Nanobody substitutions against an isochorismatase-like protein

The nanobody covers a patch of helices and neighbouring loops on an isochorismatase-like domain-containing protein from Gammaproteobacteria. This surface is rich in acidic side chains, with a few hydrophobic and basic ones among them. All structures and binding outcomes here are computational predictions, and none has been measured.

Target sequence: MTLIDRHRTSVLFIDMQERLVPEVELGDLFASMCERLMAWLGDQQGGVVVTEHCVDKLGNTVFEVPKTATRLDKTAFSAIKQHSVQVVAPQRQVIVLGMESHVCVFQTVMDLLDAGKQVFVVSDLVASRDPIDKTVALARMQATGAVIVTIEMVLFEWVRNASDESFGSMLKLVKHLRQKKNANS

Starting nanobody: QVQLVESGGGSVQAGGSLRLSCAASGQTSSLKAVGWFRQAPGKEREGVAALIIYADLAYYADSVKGRFTVSLDNAKNTVYLQMNSLKPEDTALYYCAASSKFFSGHLEPERYDYWGQGTQVTVSA

Modelled complex:
């Protein structure tokens, strides 16, 4: 199955931390979109996992993390090198977002692919300090078998039918994200 | 440097409403979050409401959810706290606070860099 199935998906937020977010271009936009998605997923009871790299040095995740989410601290760049795949990504499908695209995101995605997961990398919700690092990382992850998606693809694949009870809230989120992106272009 | 000046405090009977204002000036374009805090006599300062500016998201203390609403008027650089269905236990000195940093714990006063002088709210039974 190539589409995202909300009942078989883990959502992995990588290293959205206090001392990292200010380092990426358009950090406000990036943080806004990720925070709005996490808040929306809390209403949808998604399987959410959050990683934090060297928390004592880099600080906590910059937005409120639901109590139902799994929080994992690490010192390895790949979350899989320090936590089991069952803990990091319990579901068959894994939606991946966060930072940096070419470091912790990249190495985690490569290990998830090696573990046989279907990995979806959200291209407009991953960031690096240098845009070229993001561009090259996405190309290499795709060449290795990751599925590159956008946040709108995630949302519309999650809510596949306009009659779904989640459609109204999903559409409000889509409108908000479009407005934020347009103000930034 | 950001300066914050609260206004709108006063006395009201239980069940009444007040709207607090917090005028921000200075380098306000760098602000990431604005919060309202309160301190009753003999108690610690506590978070009431916070607005995450870049995300348009608000957080509320459980004791005020459904009764208080935080909002921002960007054109006036003014943050509002609408307080409805006031109770005697809402009596406190109310502070506006702001931060230019990304952080979590938005209702924790130690996370905020800039503070106003406070405005008194008194709710009589």

Numbering runs sequentially along each chain, with no antibody scheme. At the outset, the binder's CDR2 lies along the target helix bearing D28, A31, S32, E35 and R36. CDR3 reaches target V21 and P22 and the loop residues E18, T61, V62 and E64, while K32 of CDR1 pairs with target D28. Every substitution is in the binder, and each candidate is compared with the parent sequence, meaning the best design so far.

1. What do A55→P and L57→F do in CDR2? Predicted affinity decreases sharply. In the parent sequence, A55 rests against target S32 and E35, and L57 against E35 and R36, but the candidate has no reliable modelled placement. Proline restricts the backbone and phenylalanine adds bulk, so either could disturb the fit along this helix.

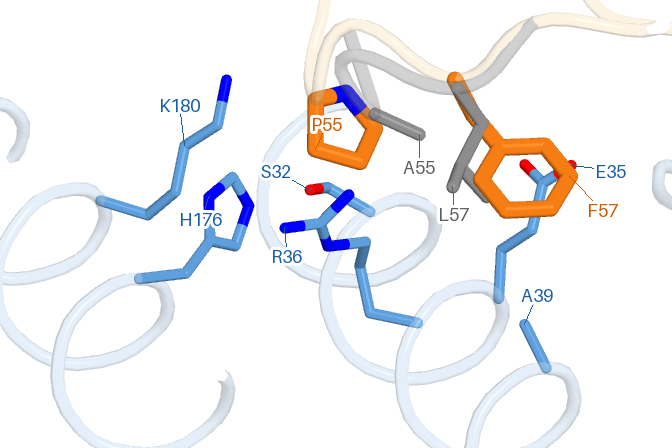
A55→P and L57→F are overlaid on the parent's pose near target S32, E35 and R36, with old side chains gray, new ones orange and target residues blue. Dashes in these pictures mark polar contacts in a single prediction; a bond that most other predictions lack is treated as absent in the text.

2. How does the binder fare with F102→G and G105→S in CDR3? It is expected to be a much weaker binder. F102 covers target V21, P22, D28, A31 and V62, and the backbone of G105 hydrogen-bonds to target E64. The candidate cannot be placed with confidence. Removing the ring from a largely hydrophobic patch is a plausible cause, though the serine may also contribute.

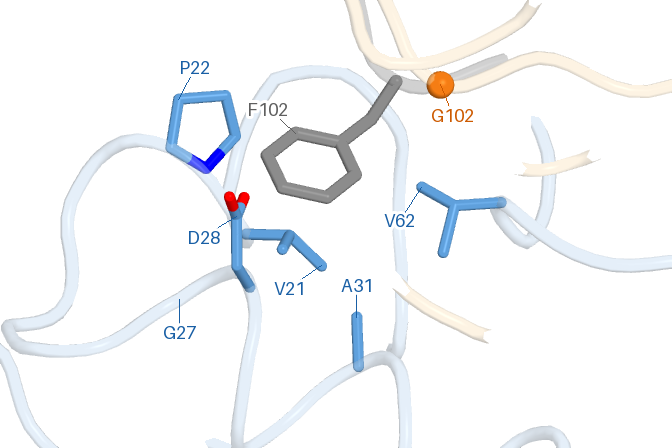
F102→G is overlaid on the parent's pose among target V21, P22, A31 and V62.

3. What follows from Y54→I in CDR2? Predicted affinity falls steeply. The tyrosine lies against target D28, A31 and S32, hydrogen-bonds to E35, and makes backbone hydrogen bonds to S32 and K180. No dependable complex emerges with isoleucine. It has neither the ring nor the hydroxyl, which this parent sequence may rely on.

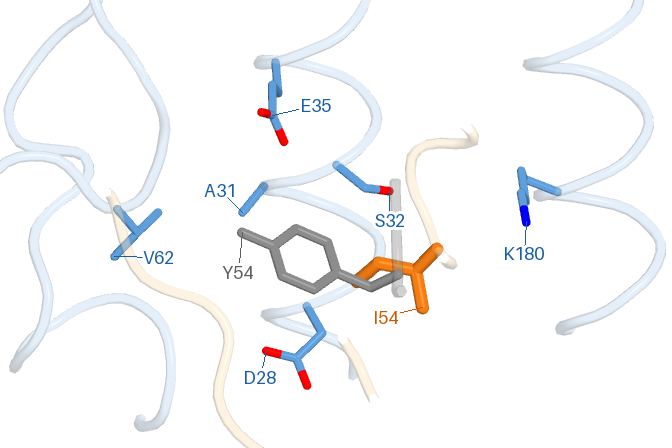
Y54→I is shown beside target D28, A31, S32 and E35.

4. What is the effect of Y54→F with Y59→E? This candidate is expected to bind far more weakly. Both CDR2 tyrosines hydrogen-bond to target E35, and Y59 also leans on target E64. The new binding geometry is uncertain. Phenylalanine lacks the hydroxyl and glutamate brings negative charge toward two acids, so either substitution could be responsible.

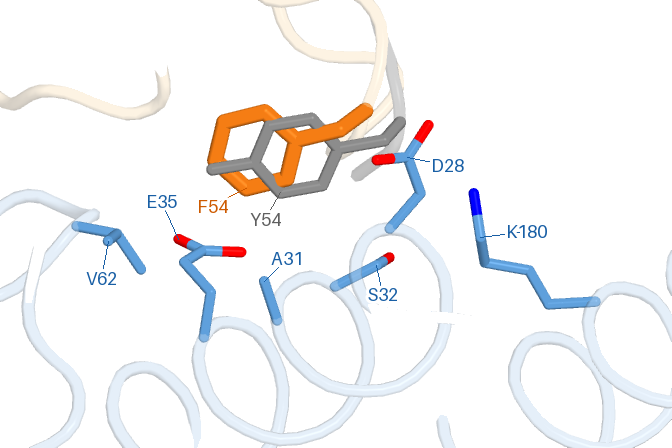
Y54→F is shown with target A31, S32 and E35.

5. What happens with S104→G in CDR3? Predicted affinity increases, and this candidate becomes the parent sequence. S104 hydrogen-bonds through its backbone to target E18 and also bonds to the backbone of target T61. G104 instead makes a backbone-to-backbone hydrogen bond with T61. Binder H106 trades a hydrogen bond with target E64 for one with E35, and L57 gains contact with target A39. Binder K32 loses its packing against D28 but keeps the salt bridge. Glycine's flexibility may let CDR3 settle more comfortably against the target loop.

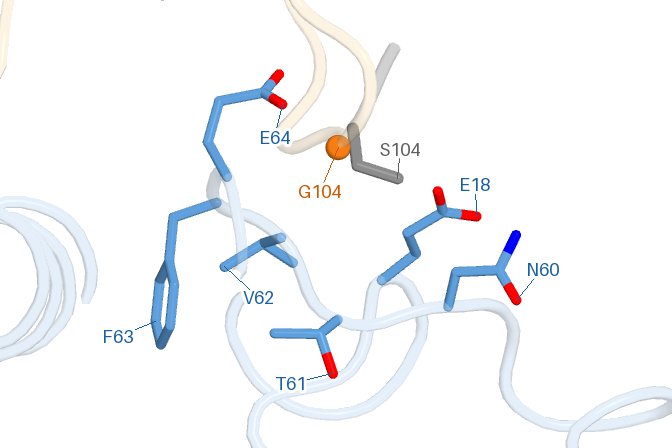
S104→G is shown beside target E18, T61 and V62.

6. How do Y54→I and H106→R perform together? The result is a large decrease in predicted affinity. Y54 holds the target helix around S32, while H106 in CDR3 hydrogen-bonds to target E35 and, through its backbone, to E64. Both substitutions thus alter partners of E35. With no trustworthy model of the new complex, their effects cannot be separated.

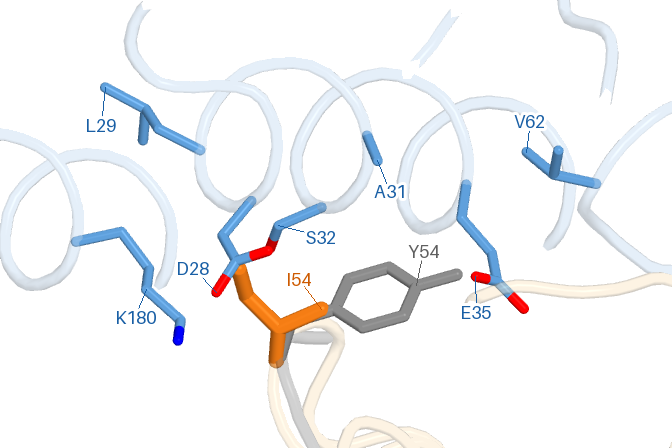
Y54→I is overlaid on the parent's pose near target D28, S32 and E35.

7. What comes of A55→Y, F103→L and H106→F? A much weaker binder is expected. The backbone of A55 bonds to target R36, F103 only grazes target E18 and the T61–F63 stretch, and H106 bonds to E35. The candidate finds no convincing orientation. Tyrosine may crowd the helix, and phenylalanine cannot supply histidine's side-chain hydrogen bond, but no single cause is isolated.

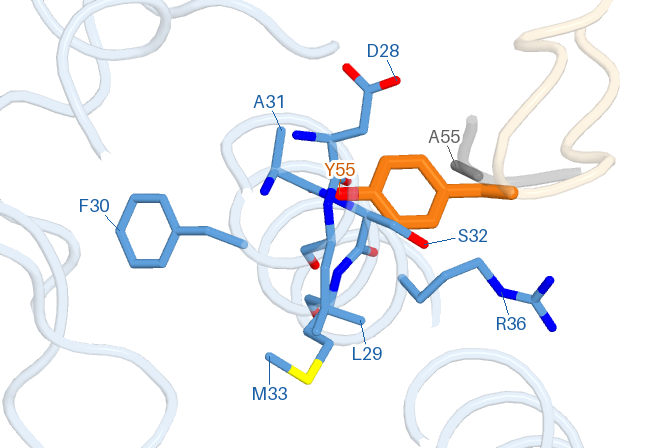
A55→Y is overlaid on the parent's pose near target A31, S32 and R36.

8. Where do I52→K, G105→R and H106→Y lead? Predicted affinity drops a long way. I52 in CDR2 just brushes target E35, while G105 and H106 hold target E64 through their backbones. Positive charges might seem suited to these acids, yet the modelled binding mode is unreliable. Three larger side chains may be more than this space can hold.

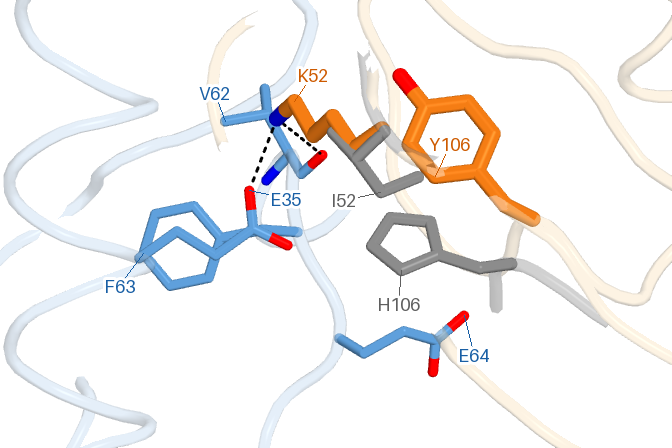
H106→Y and I52→K are shown with target E35, V62 and E64.

9. What does H106→R do alone? The candidate is expected to be a far weaker binder. Histidine sits against target E64 and hydrogen-bonds to E35. Arginine could in principle pair with either acid, but no credible complex is predicted. Its longer side chain may not fit among the neighbours it has in this parent sequence.

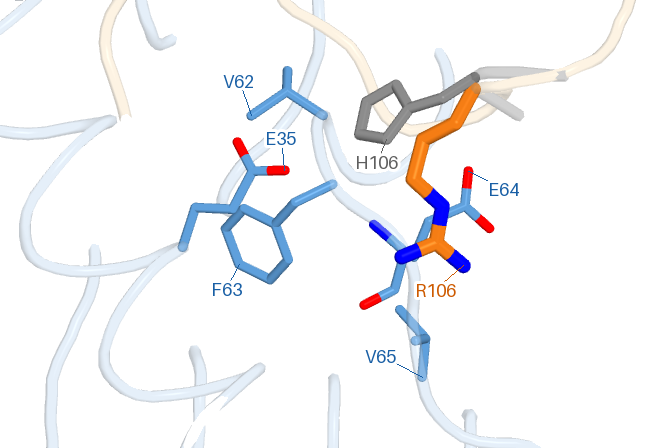
H106→R is overlaid on the parent's pose near target E35, V62 and E64.

10. And H106→R combined with P109→A? Predicted affinity again decreases greatly. P109 in CDR3 has no persistent contact with the target, so its replacement would probably act through loop shape. The position of the binder remains unresolved, and the alanine does not compensate for exchanging the histidine that bonds to target E35.

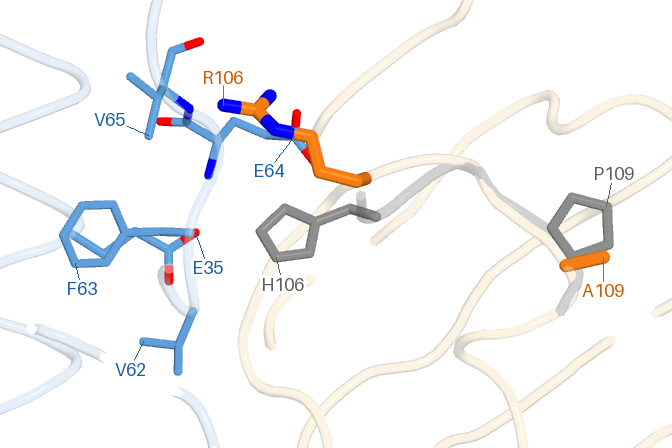
H106→R and P109→A are overlaid on the parent's pose, with target E35, V62 and E64 drawn.

11. How does the pairing of Y59→R and G104→P fare? It is expected to bind much more weakly. R59 forms a salt bridge with target E64 but gives up the tyrosine's hydrogen bond to E35. P104 presses against target E18, T61 and V62, without glycine's backbone bond to T61. Binder H106 loses its hydrogen bonds to E35 and E64, and L57 leaves target A39. Proline is rigid and has no backbone NH, so it may distort CDR3, although R59 could share the blame.

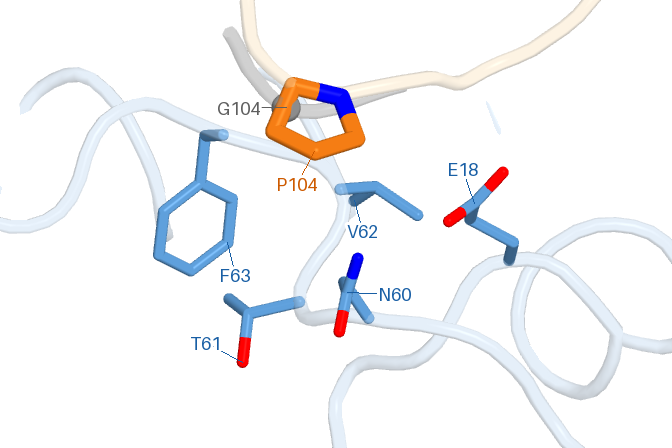
G104→P is shown with target E18, T61 and V62.

12. What does Y54→I do alone, now that the parent sequence carries G104? There is a steep decrease in predicted affinity. The tyrosine still contacts target D28, A31, S32, E35 and K180, and the isoleucine candidate has no well-defined placement. Glycine at 104 is evidently not enough to make this exchange tolerable.

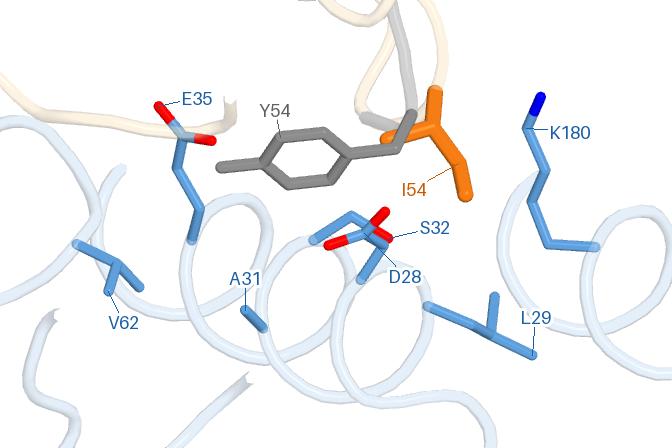
Y54→I is shown near target D28, S32, E35 and K180.

13. What results from I52→S, H106→R and R111→K? This candidate is expected to be a stronger binder, and all three substitutions pass into the parent sequence. S52 hydrogen-bonds to target E35, which isoleucine only skimmed. R106 forms a salt bridge with E35, bonds to the backbone of target V62 and keeps the histidine's hold on E64. K111 preserves the salt bridge to target E18. Binder Y54 loses contact with D28, and L57 with A39. Since H106→R alone was unfavorable, it appears to need one or both companions. Perhaps the small serine makes room for arginine beside E35.

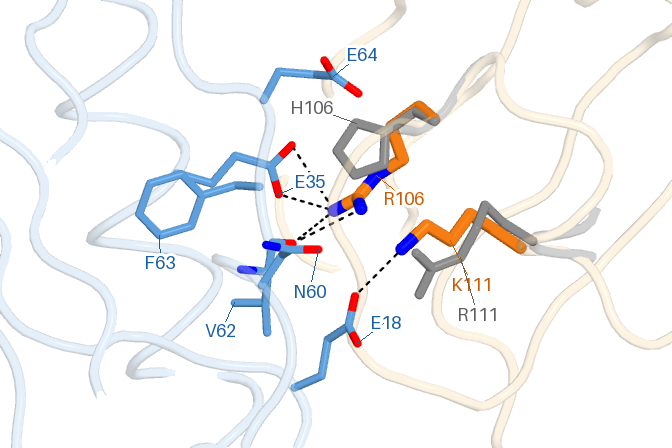
H106→R and R111→K are shown with target E18, E35, V62 and E64.

14. What do A55→N and F103→K bring? Predicted affinity decreases by a wide margin. A55 fits against target E35 and R36, with a backbone bond to R36, while F103 lightly touches the loop around target V62. The candidate yields no dependable arrangement. Asparagine may be too large beside the helix, or lysine may be a poor replacement for an aromatic ring that supports CDR3.

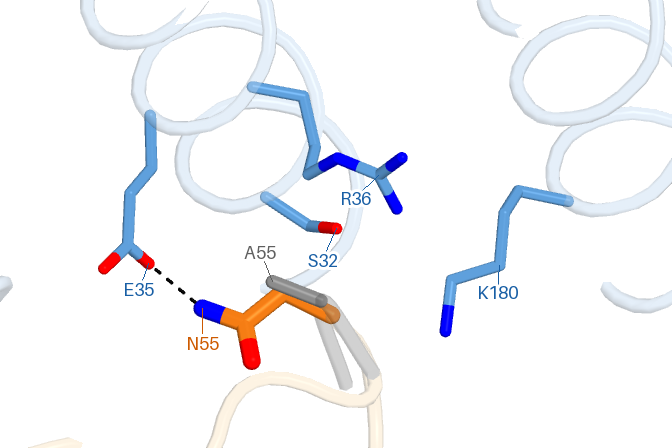
A55→N is shown beside target S32, E35 and R36.

15. What about F103→L by itself? The expectation is a far weaker binder. Phenylalanine makes only glancing contact with target E18, T61, V62 and F63, and leucine just reaches V62. The larger changes are at binder Y54, which regains target D28 but loses its contact with A31 and its hydrogen bonds to S32 and E35. This suggests that F103 helps organize the binding loops, so a residue can matter while scarcely touching the target.

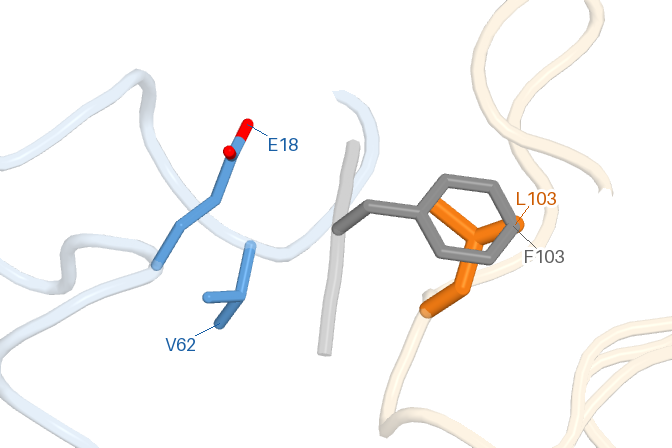
F103→L is shown with target E18 and V62.

16. How does the binder respond to Y54→I with P109→A? Predicted affinity increases, and both substitutions join the parent sequence. I54 sits against target D28 and S32 and keeps the backbone bond to K180, but lacks the tyrosine's contact with A31 and bonds to S32 and E35. Like the proline, A109 makes no lasting target contact. These contacts do not readily explain the gain. Y54→I was unfavorable in earlier backgrounds, so S52 and R106 may now make the tyrosine's bond to E35 dispensable, or A109 may relax CDR3.

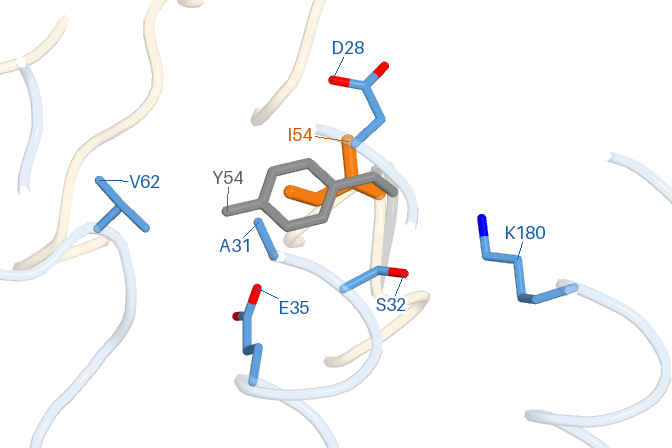
Y54→I is shown among target D28, S32, E35 and K180.

17. What is the outcome of S52→M, F103→M and G104→Y? Predicted affinity is greatly reduced. In the parent sequence, S52 bonds to target E35, F103 skims the target loop and G104 bonds to the backbone of T61. The candidate cannot be positioned reliably. Methionine removes the hydroxyl at 52 and the ring at 103, while tyrosine adds bulk at 104, and any of these could be costly.

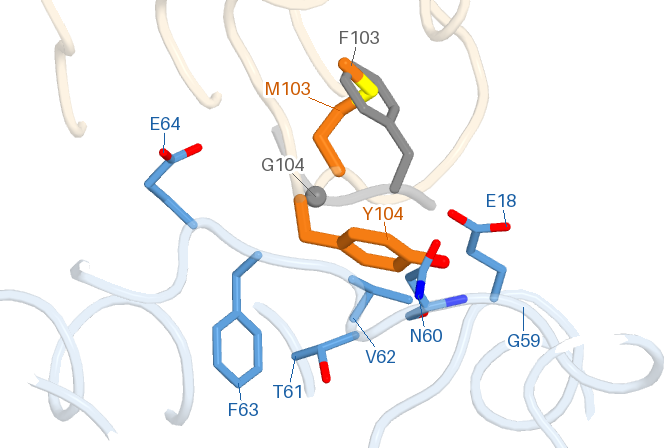
G104→Y and F103→M are overlaid on the parent's pose near target E18, T61 and V62.

18. What changes with I54→S and A55→Q? The candidate is expected to be a much weaker binder. S54 makes a backbone bond to target E35 in place of isoleucine's contacts with D28, S32 and K180. Q55 keeps none of alanine's steady contacts with S32, E35 and R36. Binder S52 and R106 lose their hydrogen bond and salt bridge to E35, and F102 leaves target G27, although G104 gains a backbone bond with V62. The pair appears to unseat CDR2 from the helix.

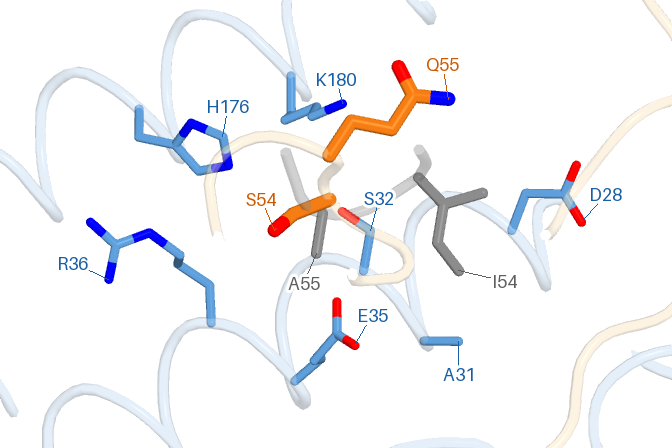
I54→S and A55→Q are shown with target D28, S32, E35 and R36.

The best design is candidate 16, which carries I52→S, Y54→I, S104→G, H106→R, P109→A and R111→K. Its interface is modelled with confidence, and it is predicted to be a far stronger binder than the starting nanobody.

Final nanobody: QVQLVESGGGSVQAGGSLRLSCAASGQTSSLKAVGWFRQAPGKEREGVAALSIIADLAYYADSVKGRFTVSLDNAKNTVYLQMNSLKPEDTALYYCAASSKFFGGRLEAEKYDYWGQGTQVTVSA

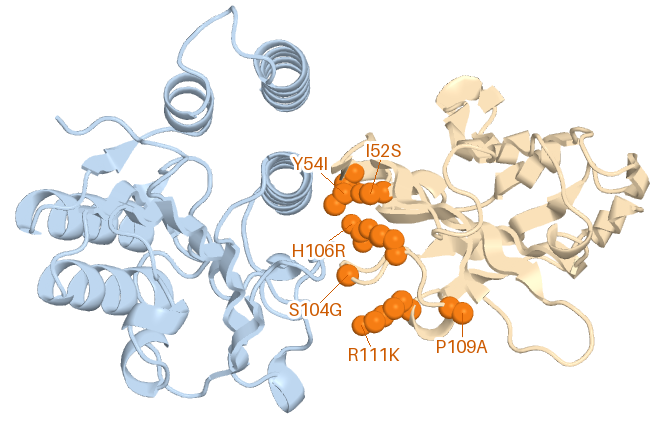
The final complex is shown with the target pale blue, the binder pale orange and side chains that differ from the start as orange spheres.

The predictions favor a binder that surrounds target E35 with hydrogen-bond donors and positive charge, supplied here by S52, Y59 and R106. Basic side chains at binder positions 32 and 111 pair with target D28 and E18. Binder F102 provides a large hydrophobic ring over target V21, P22, A31 and V62, and F103 seems to need its ring too. Along the helix, the favored arrangement is I54, a small A55 and an aliphatic L57. Against the target loop, it is glycine at 104 and 105, with backbone bonds to T61 and E64.

The predictions argue against leucine at 103 and, less directly because these substitutions came in combinations, against larger residues at 55 and 105, proline or bulk at 104, and loss of F102 or Y59. R106 and I54 are favored only in the right company: arginine alongside S52 and K111, and isoleucine with those three and A109.